User: What is the target, and where does the binder sit on it?

Model: It is an AlpA family phage regulatory protein from Bartonella, possibly just one domain of it. The nanobody binder faces a mostly helical site that mixes hydrophobic and charged side chains. All structures and binding effects here are predictions and may be mistaken.

User: Here is the target: MNEEKLTASIEKISLFEQALLSMRLQRLVNIQDLSIYLGMSMTYIRELVKIGAFPKPIQEGRYLKWDLVEIDRYIEAKKTERDSVELS

And the starting nanobody: QVQLQESGGGLVQTGGSLRLSCKASGRGYIINETAWSRQAPGKQREFVASIGSSSGSTYYSGSVKGRFTVSRDNAKETVYLQMNDLKPEDSAVYYCAAVTHDRYSDSDEYSSYWGRGTQVTVSS

This is the structural model for those sequences.
Amino acid sequence: MNEEKLTASIEKISLFEQALLSMRLQRLVNIQDLSIYLGMSMTYIRELVKIGAFPKPIQEGRYLKWDLVEIDRYIEAKKTERDSVELS
Amino acid sequence: QVQLQESGGGLVQTGGSLRLSCKASGRGYIINETAWSRQAPGKQREFVASIGSSSGSTYYSGSVKGRFTVSRDNAKETVYLQMNDLKPEDSAVYYCAAVTHDRYSDSDEYSSYWGRGTQVTVSS
């Protein structure tokens, strides 16, 4: 790998890391960032919202955003129910 | 093409219990998540509880946590809502809904379906 290809690869990784840090500092995220955060497809999240089985988005102009505090509470609730299952 | 049918509603006194059932029927689907919601006259529909088909993880609204239990019987393709310590504010039409995908497709396409609802009335 020549130096130009290596340098471009390093810069691409740095930009990716910067994007990840920015997402971690933002409280309100769009569905694309949320999909990455949760490891769930955007279409699946939308269907869960439709039946009410997922935290509701906030309307911000033309965009729908999710509050990561609410998302984290949703995840913790599911983990708590899992952990509280008694031995059969 | 999934059909959901709720049953088990009725009239019960405050402090009483009811068990609702949501039976799924149809072909060519896999259910990913099933949820219960309710709607009282003149109010917005609100989430009650949900259960994941694979993980079995449950999620409850704050108003029902500790009193209601969602569970499933995959062999009967039925999800239950056990409602204990019922209060007049629990009176509503209860709906089940499900998120599904095509059993024979590997596309990222999901659909949601709703039942017709079953009435629960809690009297003093």
């Amino acid at each position: 790998m020549n130096e130009e290809k290596l340098t471009a690869s390093i810069e691409k990784i740095s930009l990716f890391e910067q994007a990840l840090l920015s997402m971690r500092l933002q409280r309100l995220v769009n569905i694309q960032d949320l999909s990455i955060y949760l490891g769930m497809s955007m279409t699946y999240i939308r269907e869960l919202v439709k039946i009410g089985a997922f935290p509701k988005p906030i309307q911000e102009g033309r965009y729908l955003k999710w509050d990561l505090v609410e998302i984290d509470r949703y995840i913790e609730a599911k983990k708590t129910e899992r952990d509280s299952v008694e031995l059969s | 093409q999934v059909q959901l049918q709720e049953s088990g509603g009725g009239l019960v006194q405050t402090g009483g219990s009811l068990r609702l059932s949501c039976k799924a029927s149809g072909r060519g689907y896999i259910i990913n998540e099933t949820a219960w919601s309710r709607q009282a006259p003149g109010k917005q529909r609100e989430f009650v509880a949900s259960i994941g088909s694979s993980s079995g993880s449950t999620y409850y609204s704050g108003s029902v946590k500790g009193r209601f239990t969602v569970s499933r019987d995959n062999a009967k393709e039925t999800v239950y809502l056990q409602m204990n310590d019922l209060k007049p504010e629990d009176s509503a039409v209860y709906y089940c809904a499900a998120v599904t995908h095509d059993r024979y497709s590997d596309s990222d396409e999901y659909s949601s379906y709703w039942g017709r609802g079953t009435q629960v009335t809690v009297s003093s």

Numbering is sequential along each chain, with no antibody scheme. What happens with binder replacements S to R at position 57 and A to V at position 98?

Model: This design underperforms the start in silico. Binder S57, in CDR2, rests against target K78, while A98, in CDR3, only grazes target I51. Arginine may be repelled by the lysine, but the variant has no reliable pose to show which replacement matters.

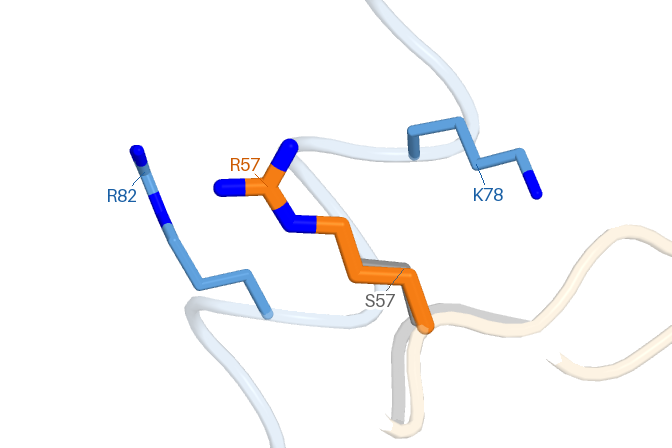
S to R at position 57 near target K78 and R82, with the old side chain gray, the new one orange and target residues blue. Only one of the repeated predictions is pictured each time, with dashes for its possible hydrogen bonds; the text goes by what most predictions agree on, which may be fewer bonds.

User: What about A to Y at position 35, A to L at position 97 and S to T at position 111?

Model: It underperforms badly in silico, and its placement is uncertain. Binder A35 in CDR1 and A97 in CDR3 both lie against target I51, and S111 brushes target E47. Larger side chains could crowd the space around I51.

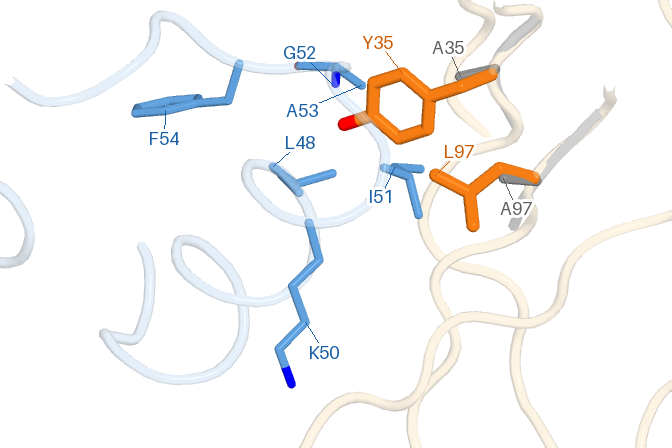
A to Y at position 35 and A to L at position 97, overlaid on the earlier pose near target I51.

User: And S to Y at position 50 with D to E at position 108?

Model: That pair also underperforms heavily in silico, with no dependable pose. Binder S50 in CDR2 just reaches target A53, and the backbone of D108 in CDR3 hydrogen-bonds to target T43. Tyrosine may fit poorly, or the longer acid may disturb its loop.

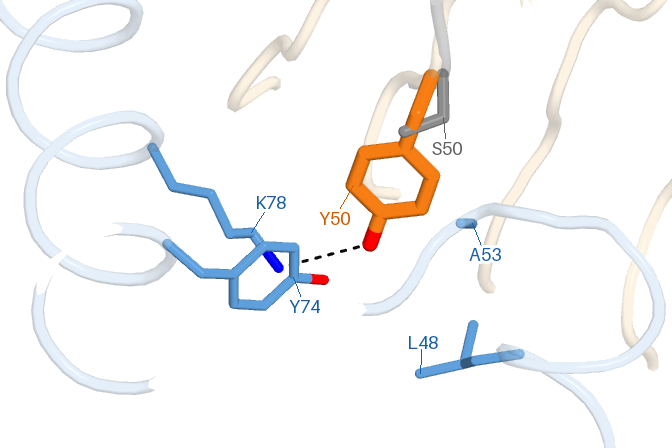
S to Y at position 50 near target A53 and Y74.

User: How do S to D at position 57 and Y to E at position 59 fare?

Model: They underperform by a wide margin in silico. Acids might seem suited to target K78, which binder S57 touches, but glutamate removes the Y59 ring that lies against target Y74. That loss is a plausible cause, though no clear pose emerges.

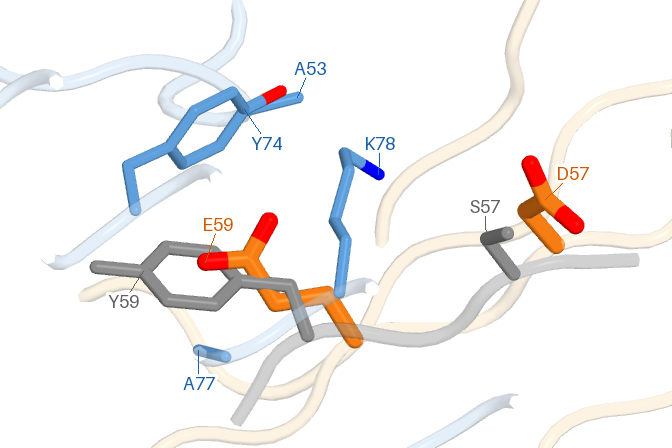
S to D at position 57 and Y to E at position 59 near target Y74 and K78.

User: What about N to I at position 32 and S to I at position 57?

Model: The design roughly matches the start in silico, so the start remains the current lead. In CDR1, binder I32 meets target Y44 as asparagine does. Binder I57 keeps the contact with target K78 and adds R82, without evident benefit.

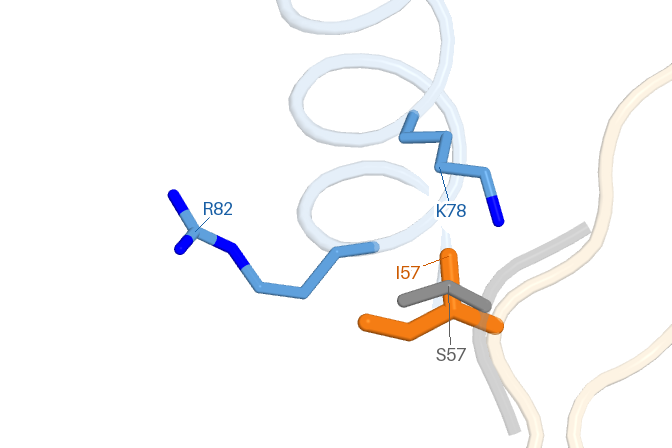
S to I at position 57 beside target K78 and R82.

User: Suppose we take S to Q at position 50, S to D at position 55 and Y to R at position 110?

Model: This outperforms the start in silico and becomes the current lead. Binder Q50 reaches further than serine, nestling against target A53 and Y74 and hydrogen-bonding to the A53 backbone and to Y74. Binder D55, previously without steady contact, grazes target R82. In CDR3, R110 covers target T43, Y44 and E47 as tyrosine does, with a charge that may suit E47. Binder A35 loses its contact with target I51. The glutamine's bonds are an appealing explanation, but no replacement is tested alone.

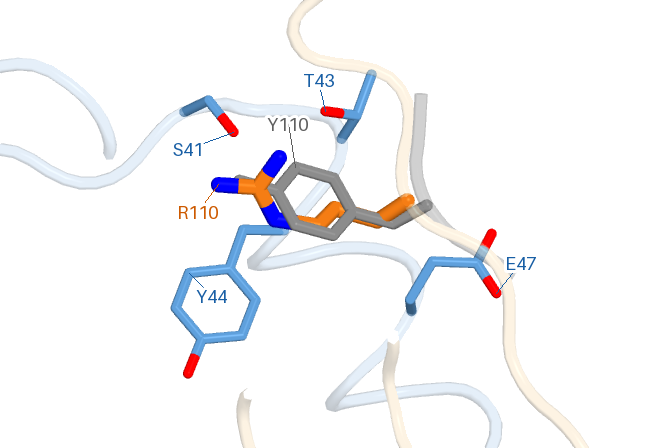
Y to R at position 110 beside target T43, Y44 and E47.

User: And S to G at position 57 with T to I at position 58?

Model: Together they outperform the current lead in silico, and both carry forward. Binder T58 only skims target A77, K78 and E81, whereas I58 settles against E81. Binder G57 touches target K78 and R82 lightly, and its flexibility may help seat its neighbor.

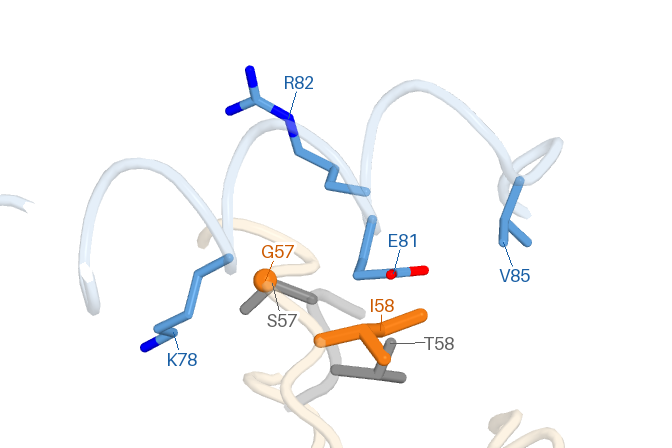
S to G at position 57 and T to I at position 58 near target K78, E81 and R82.

User: What comes of D to E at position 55, I to F at position 58 and A to F at position 97?

Model: The design underperforms severely in silico and has no trustworthy pose. In the current lead, binder D55 forms a salt bridge with target K78, I58 meets target E81 and A97 meets target I51. All three grow, so crowding is possible.

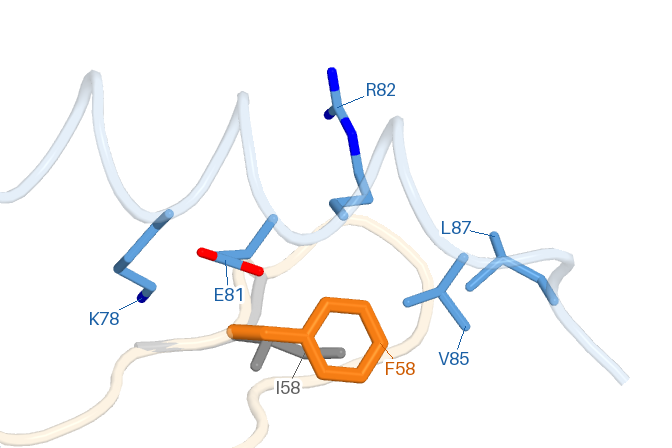
I to F at position 58, overlaid on the earlier pose near target K78, E81 and V85.

User: How about R to V at position 110 and S to W at position 112?

Model: In silico it underperforms sharply, with its position unresolved. Binder R110 spans target T43, Y44 and E47, and S112 hydrogen-bonds to E47 through both backbone and side chain. Valine is short and uncharged, and tryptophan lacks serine's hydroxyl, so E47 probably loses suitable partners.

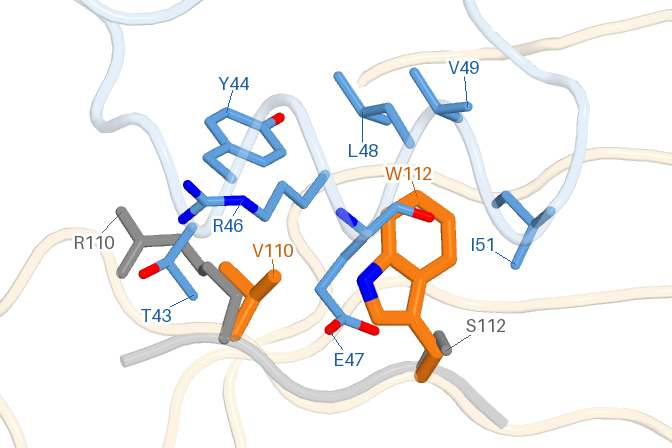
R to V at position 110 and S to W at position 112, overlaid on the earlier pose near target Y44 and E47.

User: And D to S at position 55 with R to Y at position 110?

Model: Restoring these starting residues gives a design that underperforms in silico. Binder S55 loses the salt bridge to target K78, while Y110 touches the same target residues as arginine. Since Q50 stays, at least one of the two charged residues appears to contribute.

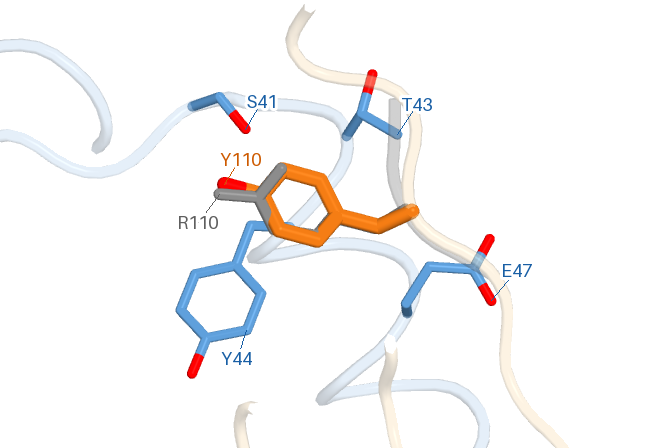
R to Y at position 110 beside target T43, Y44 and E47.

User: What about Y to F at position 59 and D to R at position 108?

Model: It greatly underperforms in silico. Binder F59 keeps tyrosine's contacts with target Y74, A77 and K78. Binder R108 still touches target S41 and adds a backbone hydrogen bond to T43. The contacts do not explain the drop.

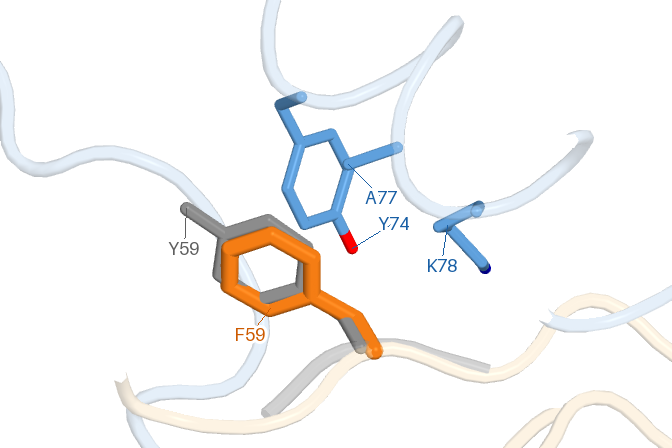
Y to F at position 59 beside target Y74, A77 and K78.

User: How do Y to R at position 29 and G to S at position 52 do?

Model: This design outperforms the current lead in silico and takes its place. Binder position 29, in CDR1, has no steady target contact either way, and S52, in CDR2, gains only a glancing one with target K78. So little contact leaves the gain unexplained.

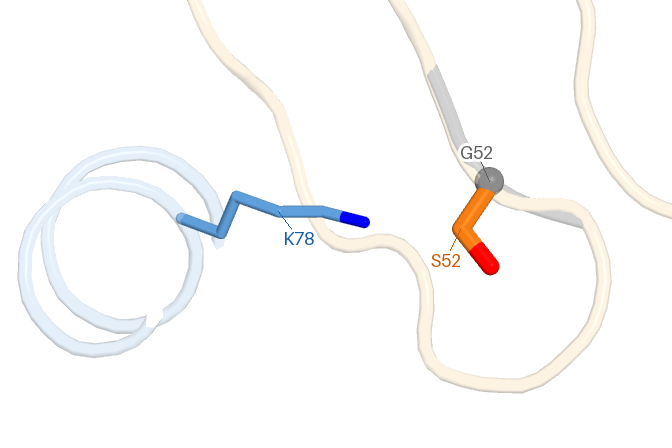
G to S at position 52 near target K78.

User: And S to E at position 52 with G to S at position 56?

Model: They underperform in silico. Binder E52 gains a salt bridge with target K78, S56 meets target R82 more fully than glycine, and D108 gains a backbone hydrogen bond to target T43. However, the current lead's backbone-to-backbone hydrogen bond between binder I58 and target K78 disappears, which may outweigh those additions.

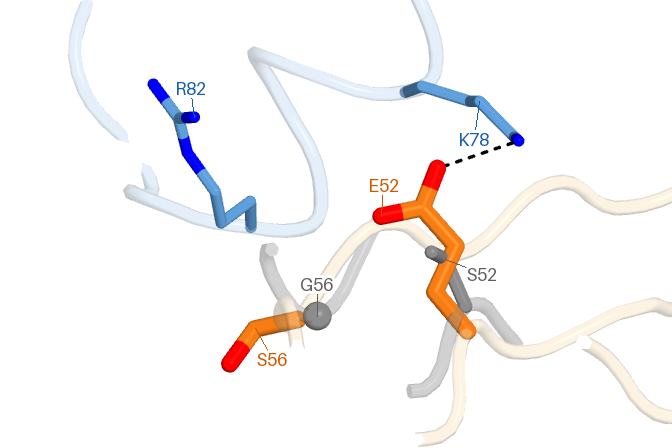
S to E at position 52 and G to S at position 56 near target K78 and R82.

User: What follows from E to D at position 33 and Y to E at position 59?

Model: The design underperforms drastically in silico. In CDR1, binder D33 keeps the hydrogen bond to target Y44 and the contact with L48, but loses the salt bridge to K78, probably because it is shorter. Binder E59 retains target Y74 but gives up A77 and K78, and Q50 no longer rests against Y74.

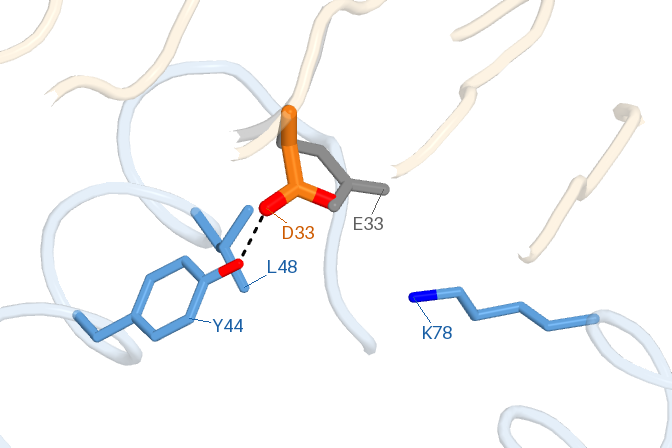
E to D at position 33 among target Y44, L48 and K78.

User: How about N to S at position 32 and G to Y at position 56?

Model: This one underperforms in silico. Binder S32 still meets target Y44, but Y56 loses glycine's faint contact with target R82. The backbone bond from binder I58 to target K78 goes again, suggesting that CDR2 shifts.

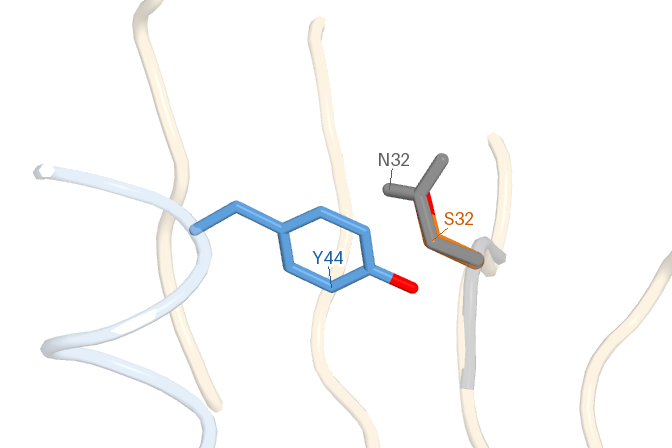
N to S at position 32 beside target Y44.

User: And G to A at position 56, A to Q at position 97 and D to E at position 108?

Model: The combination underperforms steeply in silico, with no settled pose. In the current lead, these binder positions touch target R82 (lightly), I51 and S41, respectively. A larger, polar glutamine may suit hydrophobic I51 poorly, though any of the three could be responsible.

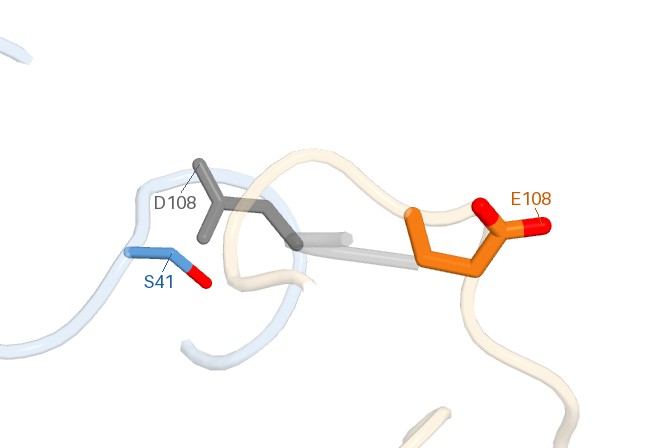
D to E at position 108, overlaid on the earlier pose near target S41.

User: What about G to T at position 56 and Y to H at position 59?

Model: In silico, it underperforms by a long way. Binder T56 grazes target K78 instead of R82, and the smaller H59 ring keeps target Y74 and K78 but loses A77. Binder I58 also loses its backbone bond to K78, so CDR2 may sit less snugly.

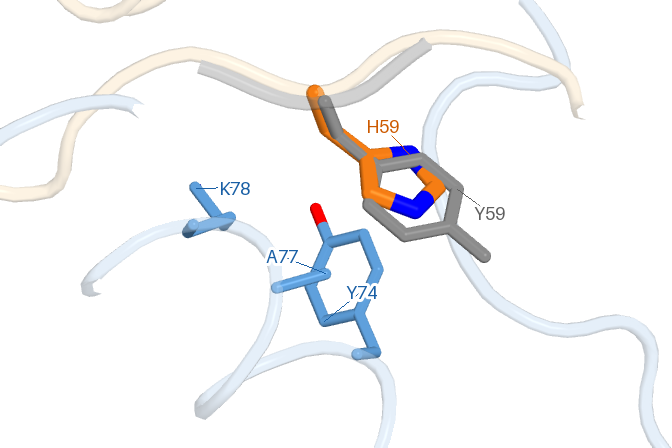
Y to H at position 59 beside target Y74, A77 and K78.

User: And I to Y at position 58 with A to R at position 98?

Model: That design strongly underperforms in silico and cannot be placed with confidence. Binder I58 bonds to the backbone of target K78 and leans on E81, while A98 skims target I51. As with phenylalanine, a ring at 58 may be too bulky, but both come with other replacements.

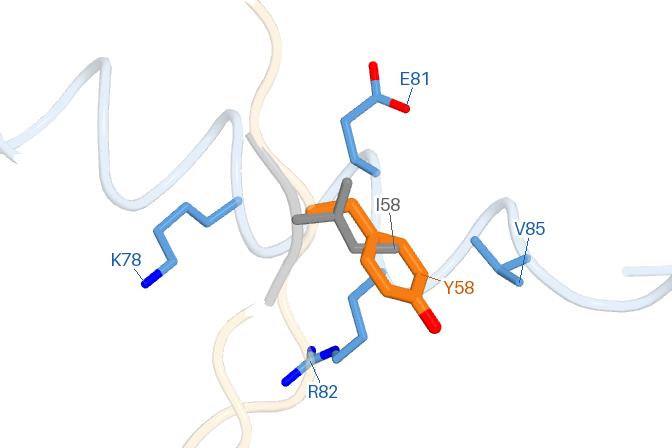
I to Y at position 58, overlaid on the earlier pose near target K78 and E81.

User: How do E to Y at position 33 and S to E at position 52 fare?

Model: They underperform substantially in silico. Binder Y33 lies against target Y44 and L48, but loses the hydrogen bond to Y44 and trades the K78 salt bridge for a hydrogen bond. Binder E52 bridges to K78 instead, yet Q50 and I58 lose their bonds to the backbone of target A53 and K78. Moving the acid apparently does not preserve the network.

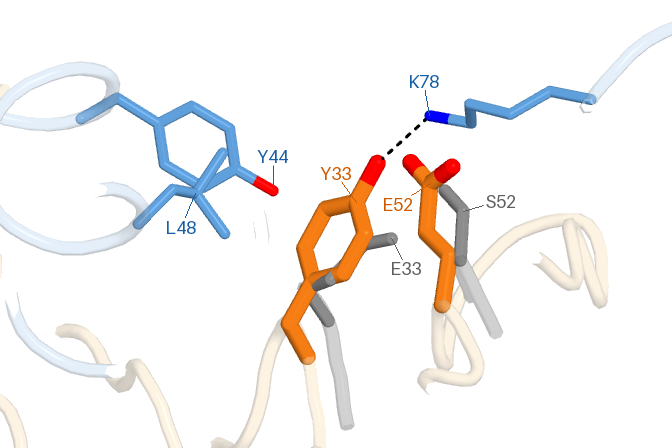
E to Y at position 33 and S to E at position 52 near target Y44, L48 and K78.

User: Which design is best overall?

Model: The current lead, which far outperforms the start in silico and has a confidently predicted interface. It carries the replacements R29, Q50, S52, D55, G57, I58 and R110.

Its sequence is: QVQLQESGGGLVQTGGSLRLSCKASGRGRIINETAWSRQAPGKQREFVAQISSSDGGIYYSGSVKGRFTVSRDNAKETVYLQMNDLKPEDSAVYYCAAVTHDRYSDSDERSSYWGRGTQVTVSS

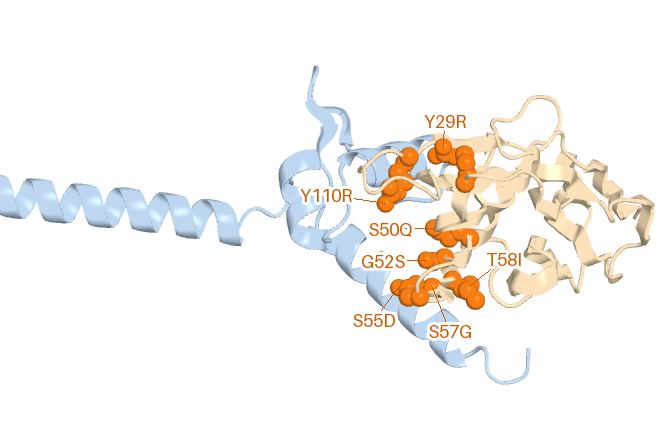
The whole final complex, with the target pale blue, the binder pale orange and side chains that differ from the start as orange spheres.

User: So what does this target want from a binder?

Model: Around target I51, the predictions favor hydrophobic contact from binder A97, V99 and framework W114, with position 97 kept small. Target E47 suits a small hydrogen-bond donor at binder 112 and perhaps arginine at 110. Binder E33 supplies an acid long enough to link target Y44 and K78, while Q50 provides an amide for target A53 and Y74.

Along the target helix bearing Y74, K78 and E81, they favor tyrosine at binder 59, isoleucine at 58 with its backbone bond intact, and glycine at 56, with G57 and D55 retained alongside. The binder's framework helps too: F47 meets target A53, Y60 meets E81, and K65 forms a salt bridge with E81.

The predictions disfavor bulk near target I51, rings at binder 58, replacing E33, G56, Y59 or D108, and new salt bridges that come at the cost of backbone hydrogen bonds. Because every design combines replacements, these preferences are inferences.